Biochemist: What surface does this antibody Fv cover on its target, a phosphopantetheine-binding protein from Thermomonosporaceae? Here are the sequences.

Target: MRPIPAQADSGDISFDIEVLRGEIAQVLDVTSGEIEDDANLVTLGLDSVKMMAMSARLRRYGVRLRFAHMVEQPTVAGWWRLTSGA

Starting design: VH: EVQLLESGPELVRLGASVKVSCKASGYTSTSYSMYWVKQSHGKSLEWIGYIRPSSDYTSYNQKFKGKATLTVDKSSSTAFMHLNSLTSEDSAVYYCARYYLDAETGKLKFYWGQGTSVTVSS VL: DIVMTQAAPSVPVTPGESVSISCRSSKSLVSKNGNTFLYWFLQRPGQSPQLLIYRVSNRYSGVPDRFSGSGSGTAFTLRISKVEAEDVGVYYCMQNLESPRTFGGGTKLDVK

Co-folded model of the target and the binder:
């Protein structure tokens, strides 16, 4: 059974690279196990509409990425670096 | 082409531990996930868990928590599965596997190791 | 856990004939966005499993077009037309929708 995300307080929302991968997988309608860290997400079907959807999903975790940066580094690892050190 | 080479057969005593290795070759990514699968004689396949080297993330099937420990040596591109406190129920063939969507084609790639036979004797 | 059921433990077949292998899941394998995460593997005697079909009907690279998959929701079929001697082995369905991923019990193709 795929767990329904639990409601969490904004200050207690856990975010790690696997949560990021899972959100991307949902938008691409694939499993998280199928997405490698360095895979080009655009080639896997992550178009500009889906990138905008990702921006909205990431705000649930208090994560804000600029669209231009998401396009420049369209990988799980690239977006993760932007969230953790940008 | 990706190849997964597992370590050779193991004959081990009850209560001991064993470590199975799976070396990946033929691919350039430094970030890969490795899955492990158990097949007891004459029975179906069971996923044990997986490890993602890039984040050191592990995920286990609840049935194997406490039994199996997954690690990786990134410098040698080798994944390891450690089984502790062996019983006769641990006798099986253990496979490593890797799958992903190919970034150039979008098509699924799925690779299996050759299997490692573990036999637990009294 | 999602239970995968292959009701027939074996299916006899004569070379050149066609055969179907059935698989059922305890819940729908359809994601929110419409993909269905049902996979088929073949394990030939003495060999590792190999992927045949992914997401119901997509043939894996190198798999002959005599292998086809169909189904929806909770009921799935692998069809092998014009069976060849090399098709002998055990066929497993697998769901890849939820953790833990689970396999069916297998169906042995018994080639006369």

Structural biologist: It covers an acidic stretch of helices and loops. With each chain numbered sequentially, the heavy chain meets target E18, R21 and much of S32 to L44, while the light chain lies mainly over Q26 and D29 to T31. Both reach E34. All the structures and binding effects here are computed, and none is measured.

Biochemist: The first round is heavy Y100R + light Y39W. What happens?

Structural biologist: The pair ranks lower than the starting design, our baseline. Heavy Y100, in CDR-H3, rests against target E36, and light Y39, in CDR-L1, hydrogen-bonds to E34. The variant has no reliable pose, so its contacts are unknown, and I cannot say which edit is responsible.

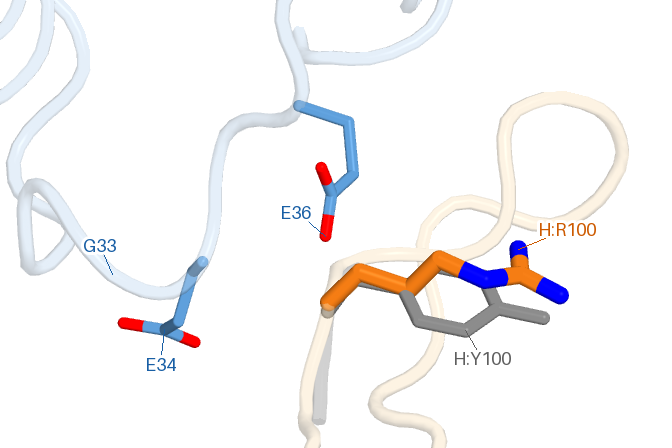
Heavy Y100R near target G33, E34 and E36, with the old side chain gray, the new one orange and target residues blue. Each close-up shows one of several predicted models, with close polar atoms joined by dashes; the discussion ignores those that don't recur across predictions.

Biochemist: And heavy S54A + heavy L101V?

Structural biologist: They are predicted to weaken binding. Alanine lacks the hydroxyl with which S54, in CDR-H2, bonds to target D37. L101, in CDR-H3, lies against V30, E34 and L44 and makes a backbone hydrogen bond with E34. A shorter valine may fill that space poorly, but the new pose is too uncertain to tell.

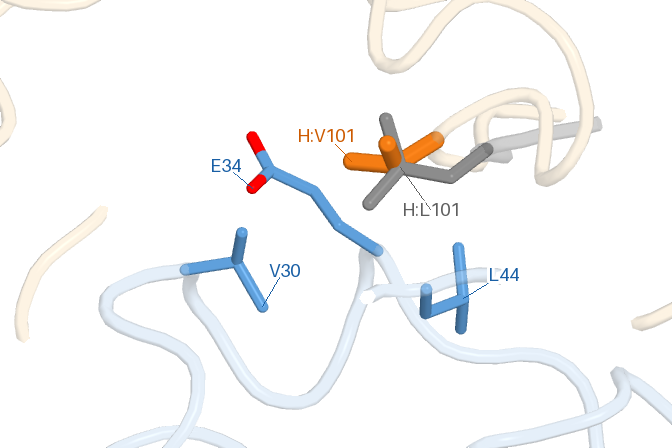
Heavy L101V with target V30, E34 and L44.

Biochemist: What about heavy Y35H + heavy R52H?

Structural biologist: The predicted effect is negative. Y35, in CDR-H1, only grazes target G33, but R52, in CDR-H2, forms a salt bridge with E18 and bonds to the S32 backbone, despite the like charge of R21 nearby. Histidine is shorter and mostly neutral, which may matter, though no dependable pose emerges.

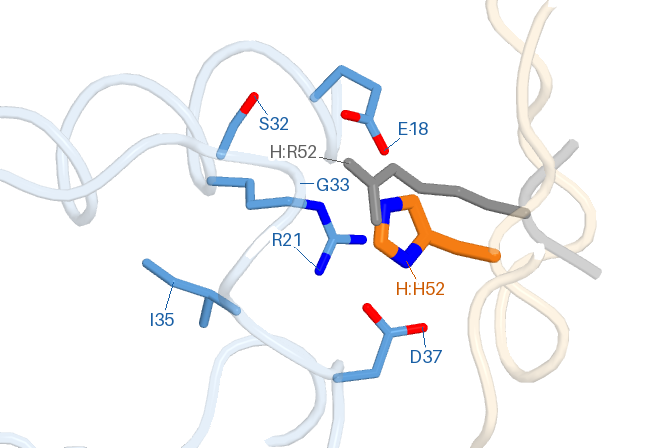
Heavy R52H with target E18, R21, S32 and D37.

Biochemist: What does light K32N do?

Structural biologist: It ranks about level, so the baseline stays. This CDR-L1 lysine just brushes target Q26, and asparagine makes no lasting contact. Light Y39 also loses its bond to E34, without apparent cost.

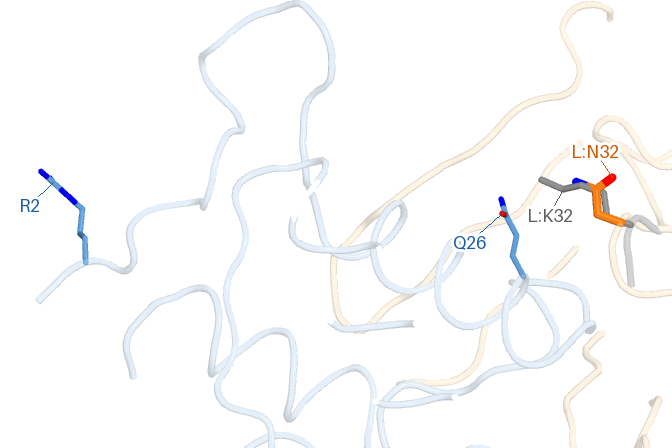
Light K32N with target R2 and Q26.

Biochemist: How does heavy Y99K fare?

Structural biologist: It is expected to reduce affinity. The tyrosine, in CDR-H3, lies against target G33 and E34, and the lysine variant cannot be placed with confidence. Even beside a glutamate, this spot may suit a hydrophobic side chain better than a charge.

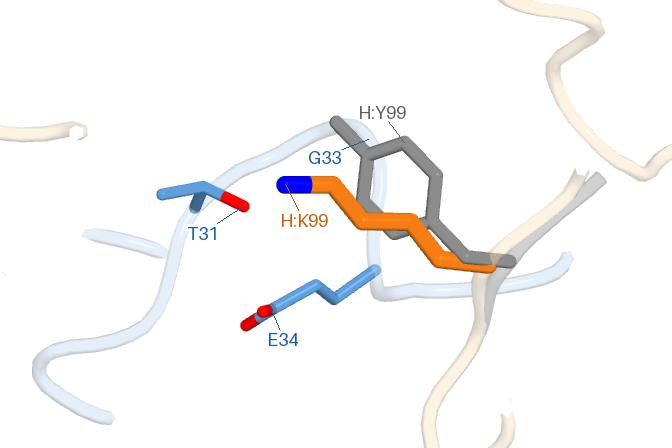
Heavy Y99K with target T31, G33 and E34.

Biochemist: Next comes heavy A103N + light S31N.

Structural biologist: The predicted effect is neutral, and neither is kept. In CDR-H3, the new asparagine retains alanine's contact with target A39 and adds a hydrogen bond to the N40 backbone. In CDR-L1, the bonds from light S31 and N35 to target D29 disappear. A gain and a loss may be cancelling.

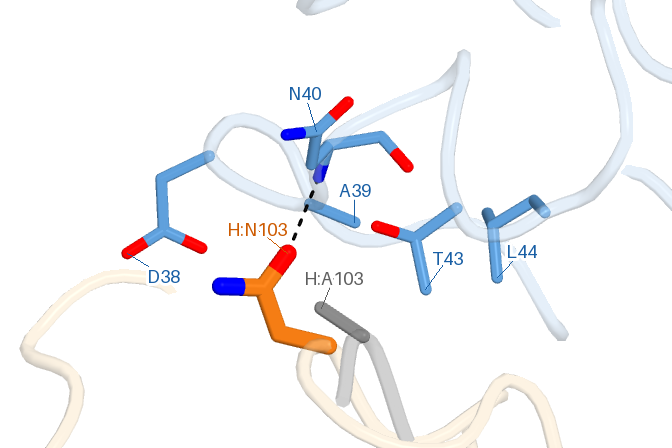
Heavy A103N with target A39, N40 and T43.

Biochemist: What comes of heavy Y99L + heavy A103S?

Structural biologist: The modelled interface improves greatly, and this becomes the baseline. Leucine stays against target E34 but gives up G33. Serine keeps A39, bonds to the N40 backbone and uses its own backbone to bond to T43. Contacts shift elsewhere too, with light F37 moving from T31 to D29. A compact hydrophobe and a small polar residue may seat CDR-H3 better, but their shares cannot be separated.

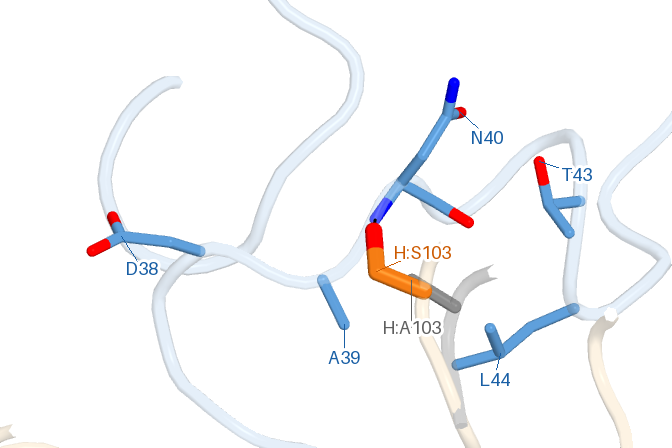
Heavy A103S with target A39, N40 and T43.

Biochemist: And heavy R52G on that baseline?

Structural biologist: It ranks far lower. Glycine gives up the salt bridge with target E18, the contact with R21 and the bond to the S32 backbone. Heavy S55 also lets go of E18. As a lone edit, this suggests that the arginine is worth much more than any repulsion from R21 costs.

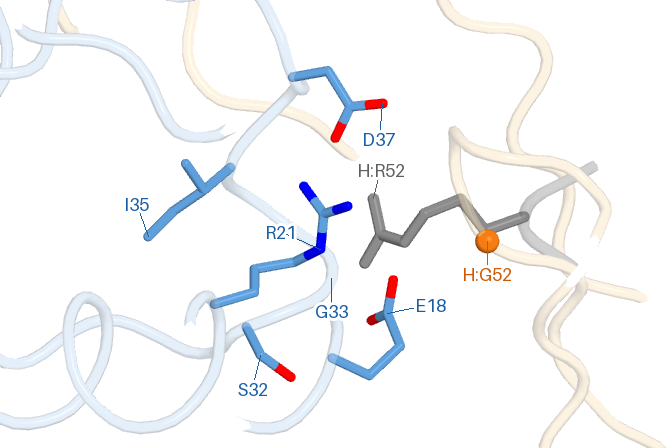
Heavy R52G with target E18, R21, S32 and D37.

Biochemist: What happens with heavy Y100E?

Structural biologist: It is predicted to weaken binding sharply. The ring that lies against target E36 becomes a carboxylate, and no trustworthy pose remains. Repulsion is plausible, but arginine here also ranks lower in its paired round, so losing the ring may matter as well.

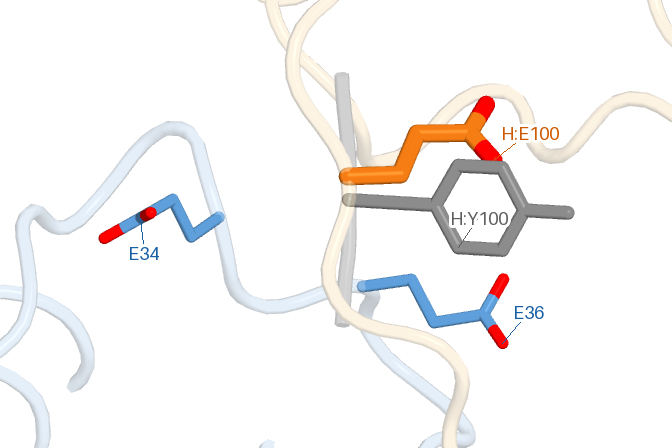
Heavy Y100E with target E34 and E36.

Biochemist: How about heavy P53A?

Structural biologist: The predicted effect is positive, and the edit joins the baseline. Neither residue has a stable contact with the target, so contacts do not explain it. Removing proline's constraint might help CDR-H2 position its neighbours R52 and S54.

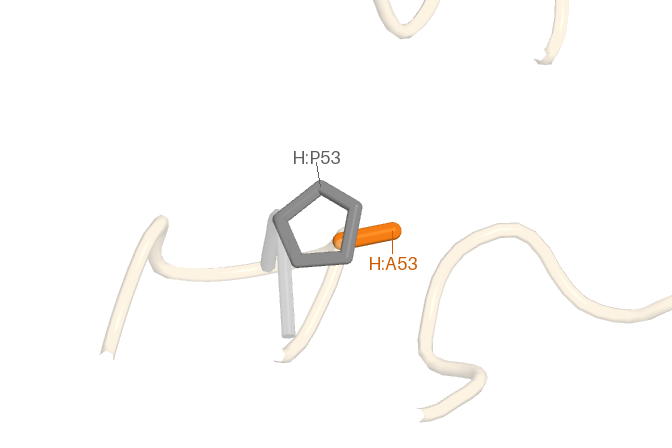
Heavy P53A, with no target residue close enough to draw.

Biochemist: Then heavy Y50N + heavy R52Q?

Structural biologist: The modelled interface deteriorates. In CDR-H2, asparagine loses the tyrosine's contact with target G33. Glutamine still touches E18 and R21, but without the salt bridge or the bond to the S32 backbone. Touching those residues seems insufficient, though either edit could contribute.

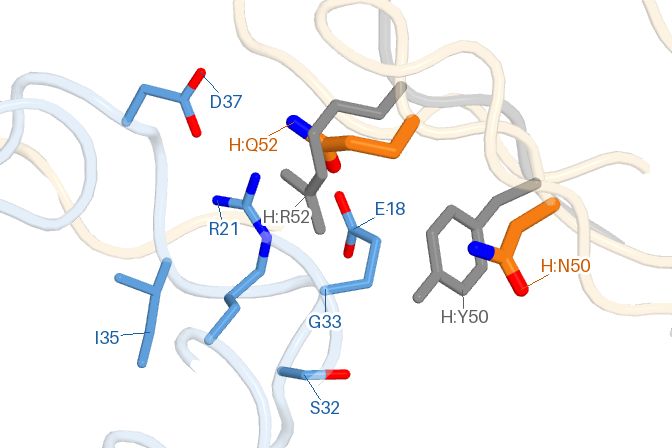
Heavy R52Q and Y50N with target E18, R21, S32 and G33.

Biochemist: What is the result for heavy R98N?

Structural biologist: That edit is expected to reduce affinity. R98, at the base of CDR-H3, forms a salt bridge with target E36. The shorter, neutral asparagine holds no contact, so reach and positive charge both appear useful here.

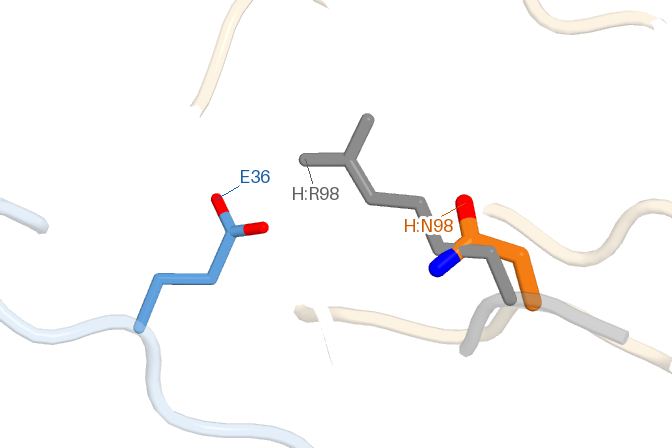
Heavy R98N with target E36.

Biochemist: And heavy R52T + light N33F?

Structural biologist: Together they rank much lower. Threonine only skims target R21 and D37, and the E18 salt bridge is gone. In CDR-L1, phenylalanine lies against Q26 and D29 but cannot make asparagine's bond to the Q26 backbone. Both edits give up polar interactions, so the loss may be shared.

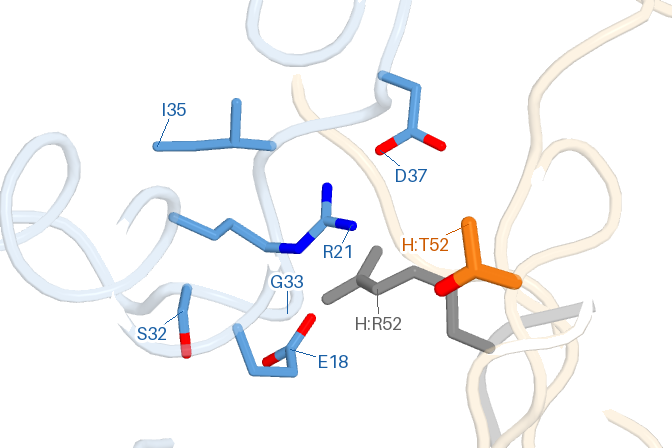
Heavy R52T with target E18, R21, S32 and D37.

Biochemist: What about heavy S33A + light L29V?

Structural biologist: The pair is predicted to strengthen binding and becomes the baseline. In CDR-H1, alanine drops the serine's bond to the backbone of target G33, and heavy R52 now bonds to that backbone. Light position 29, in CDR-L1, has no persistent target contact either way. The arginine may be the better partner for G33, but valine could also help by reshaping its loop.

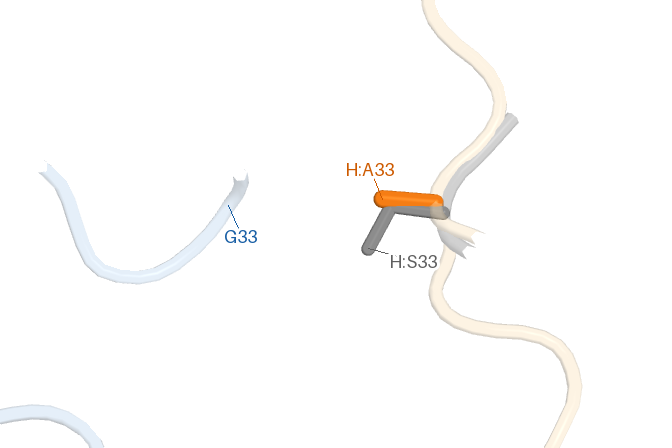
Heavy S33A with target G33.

Biochemist: How does light S31D do?

Structural biologist: The predicted effect is strongly negative. A hydroxyl bonded to target D29 becomes a negative charge close to it, and the two probably repel. The disturbance reaches heavy R52, which loses its bonds to the G33 and I35 backbones.

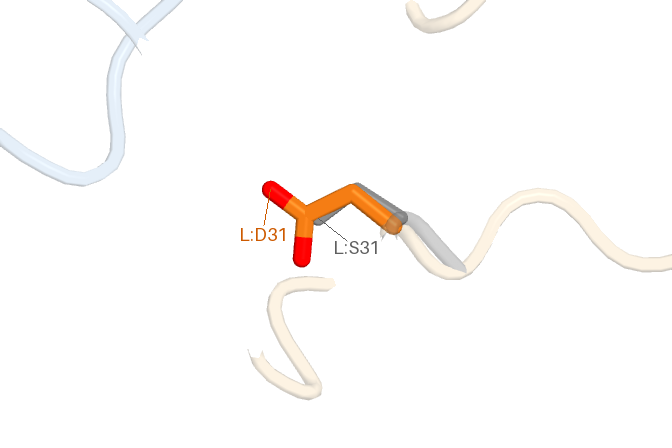
Light S31D, with the old binder overlaid on the new pose and no target residue near enough to draw.

Biochemist: And light K32N on the present baseline?

Structural biologist: Again the ranking is essentially unchanged, and the edit is left out. Neither side chain holds on to the target, which suggests a peripheral position.

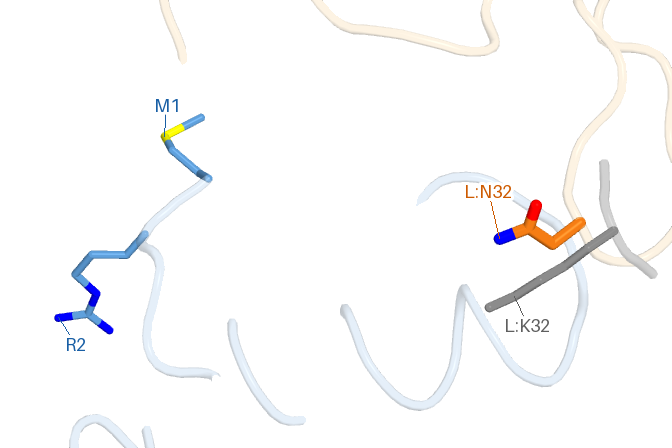
Light K32N with target M1 and R2.

Biochemist: What does light S31F do?

Structural biologist: The modelled interface deteriorates markedly. The ring touches target M1, Q26 and D29, but the hydrogen bond to D29 is lost, as is the one from heavy R52 to G33. Since asparagine is tolerated in its paired round and aspartate fares badly, this position seems to favor a small, uncharged polar residue.

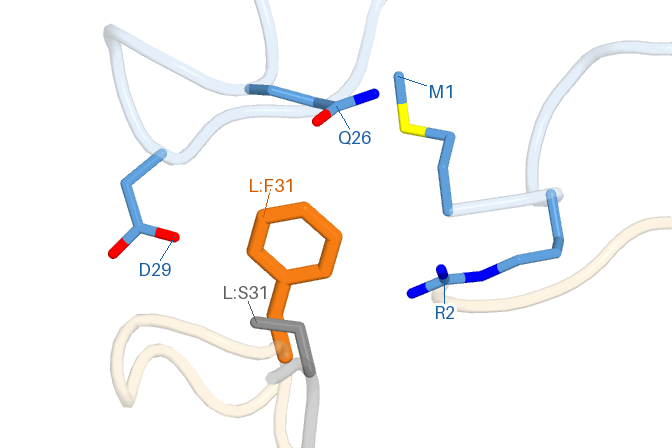
Light S31F with target M1, Q26 and D29, the old binder overlaid on the new pose.

Biochemist: And heavy F110Y + light R101Q?

Structural biologist: They are expected to leave affinity about the same, and the baseline stands. Heavy position 110, in CDR-H3, has no regular target contact with either ring. Light R101, in CDR-L3, merely grazes target T31, so glutamine has little to lose.

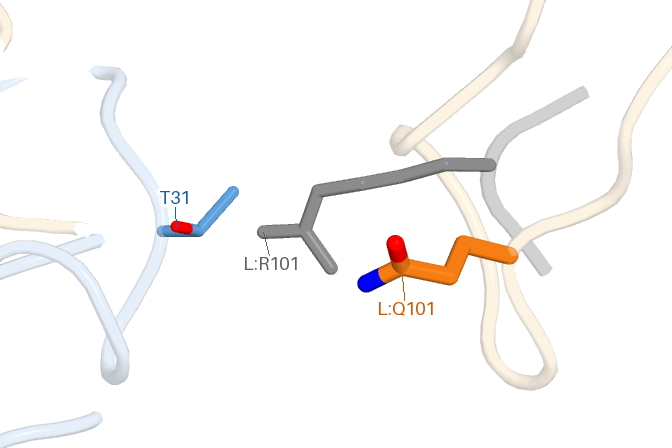
Light R101Q with target T31.

Biochemist: Which design is best overall?

Structural biologist: The one with heavy S33A + P53A + Y99L + A103S and light L29V. It ranks far higher than the start, and its interface is predicted with confidence.

Final design: VH: EVQLLESGPELVRLGASVKVSCKASGYTSTSYAMYWVKQSHGKSLEWIGYIRASSDYTSYNQKFKGKATLTVDKSSSTAFMHLNSLTSEDSAVYYCARLYLDSETGKLKFYWGQGTSVTVSS VL: DIVMTQAAPSVPVTPGESVSISCRSSKSVVSKNGNTFLYWFLQRPGQSPQLLIYRVSNRYSGVPDRFSGSGSGTAFTLRISKVEAEDVGVYYCMQNLESPRTFGGGTKLDVK

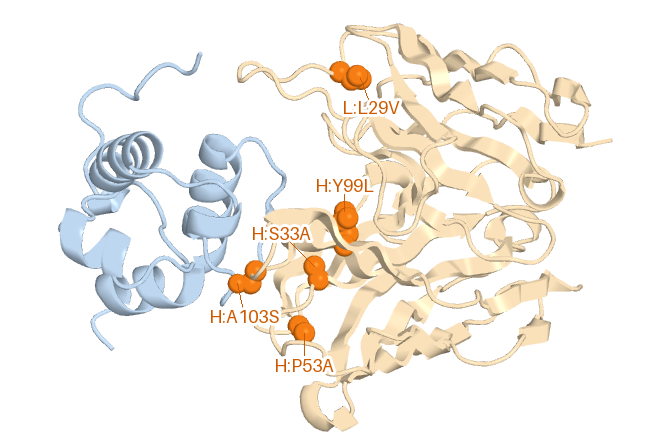
The whole final complex, with the target pale blue, the binder pale orange and the changed side chains as orange spheres.

Biochemist: So what does this target want from a binder?

Structural biologist: The predictions favor arginines at heavy 52 and 98, paired with target E18 and E36, with R52 also bonding to the backbone of S32, G33 and I35. They favor an aromatic ring at heavy 100 against E36, and the best design has leucines at heavy 99 and 101 against E34. Small polar side chains complete the fit: heavy S54 at D37, heavy S103 at N40, and light S31, N33 and N35 around D29. Alanine suits heavy 53, and possibly heavy 33.

They disfavor shortening either arginine, putting acids beside D29 or E36, and placing a bulky ring at light 31. Nor does an acidic target welcome positive charge everywhere, as heavy Y99K suggests. Charge appears to help where it can form a well-placed salt bridge.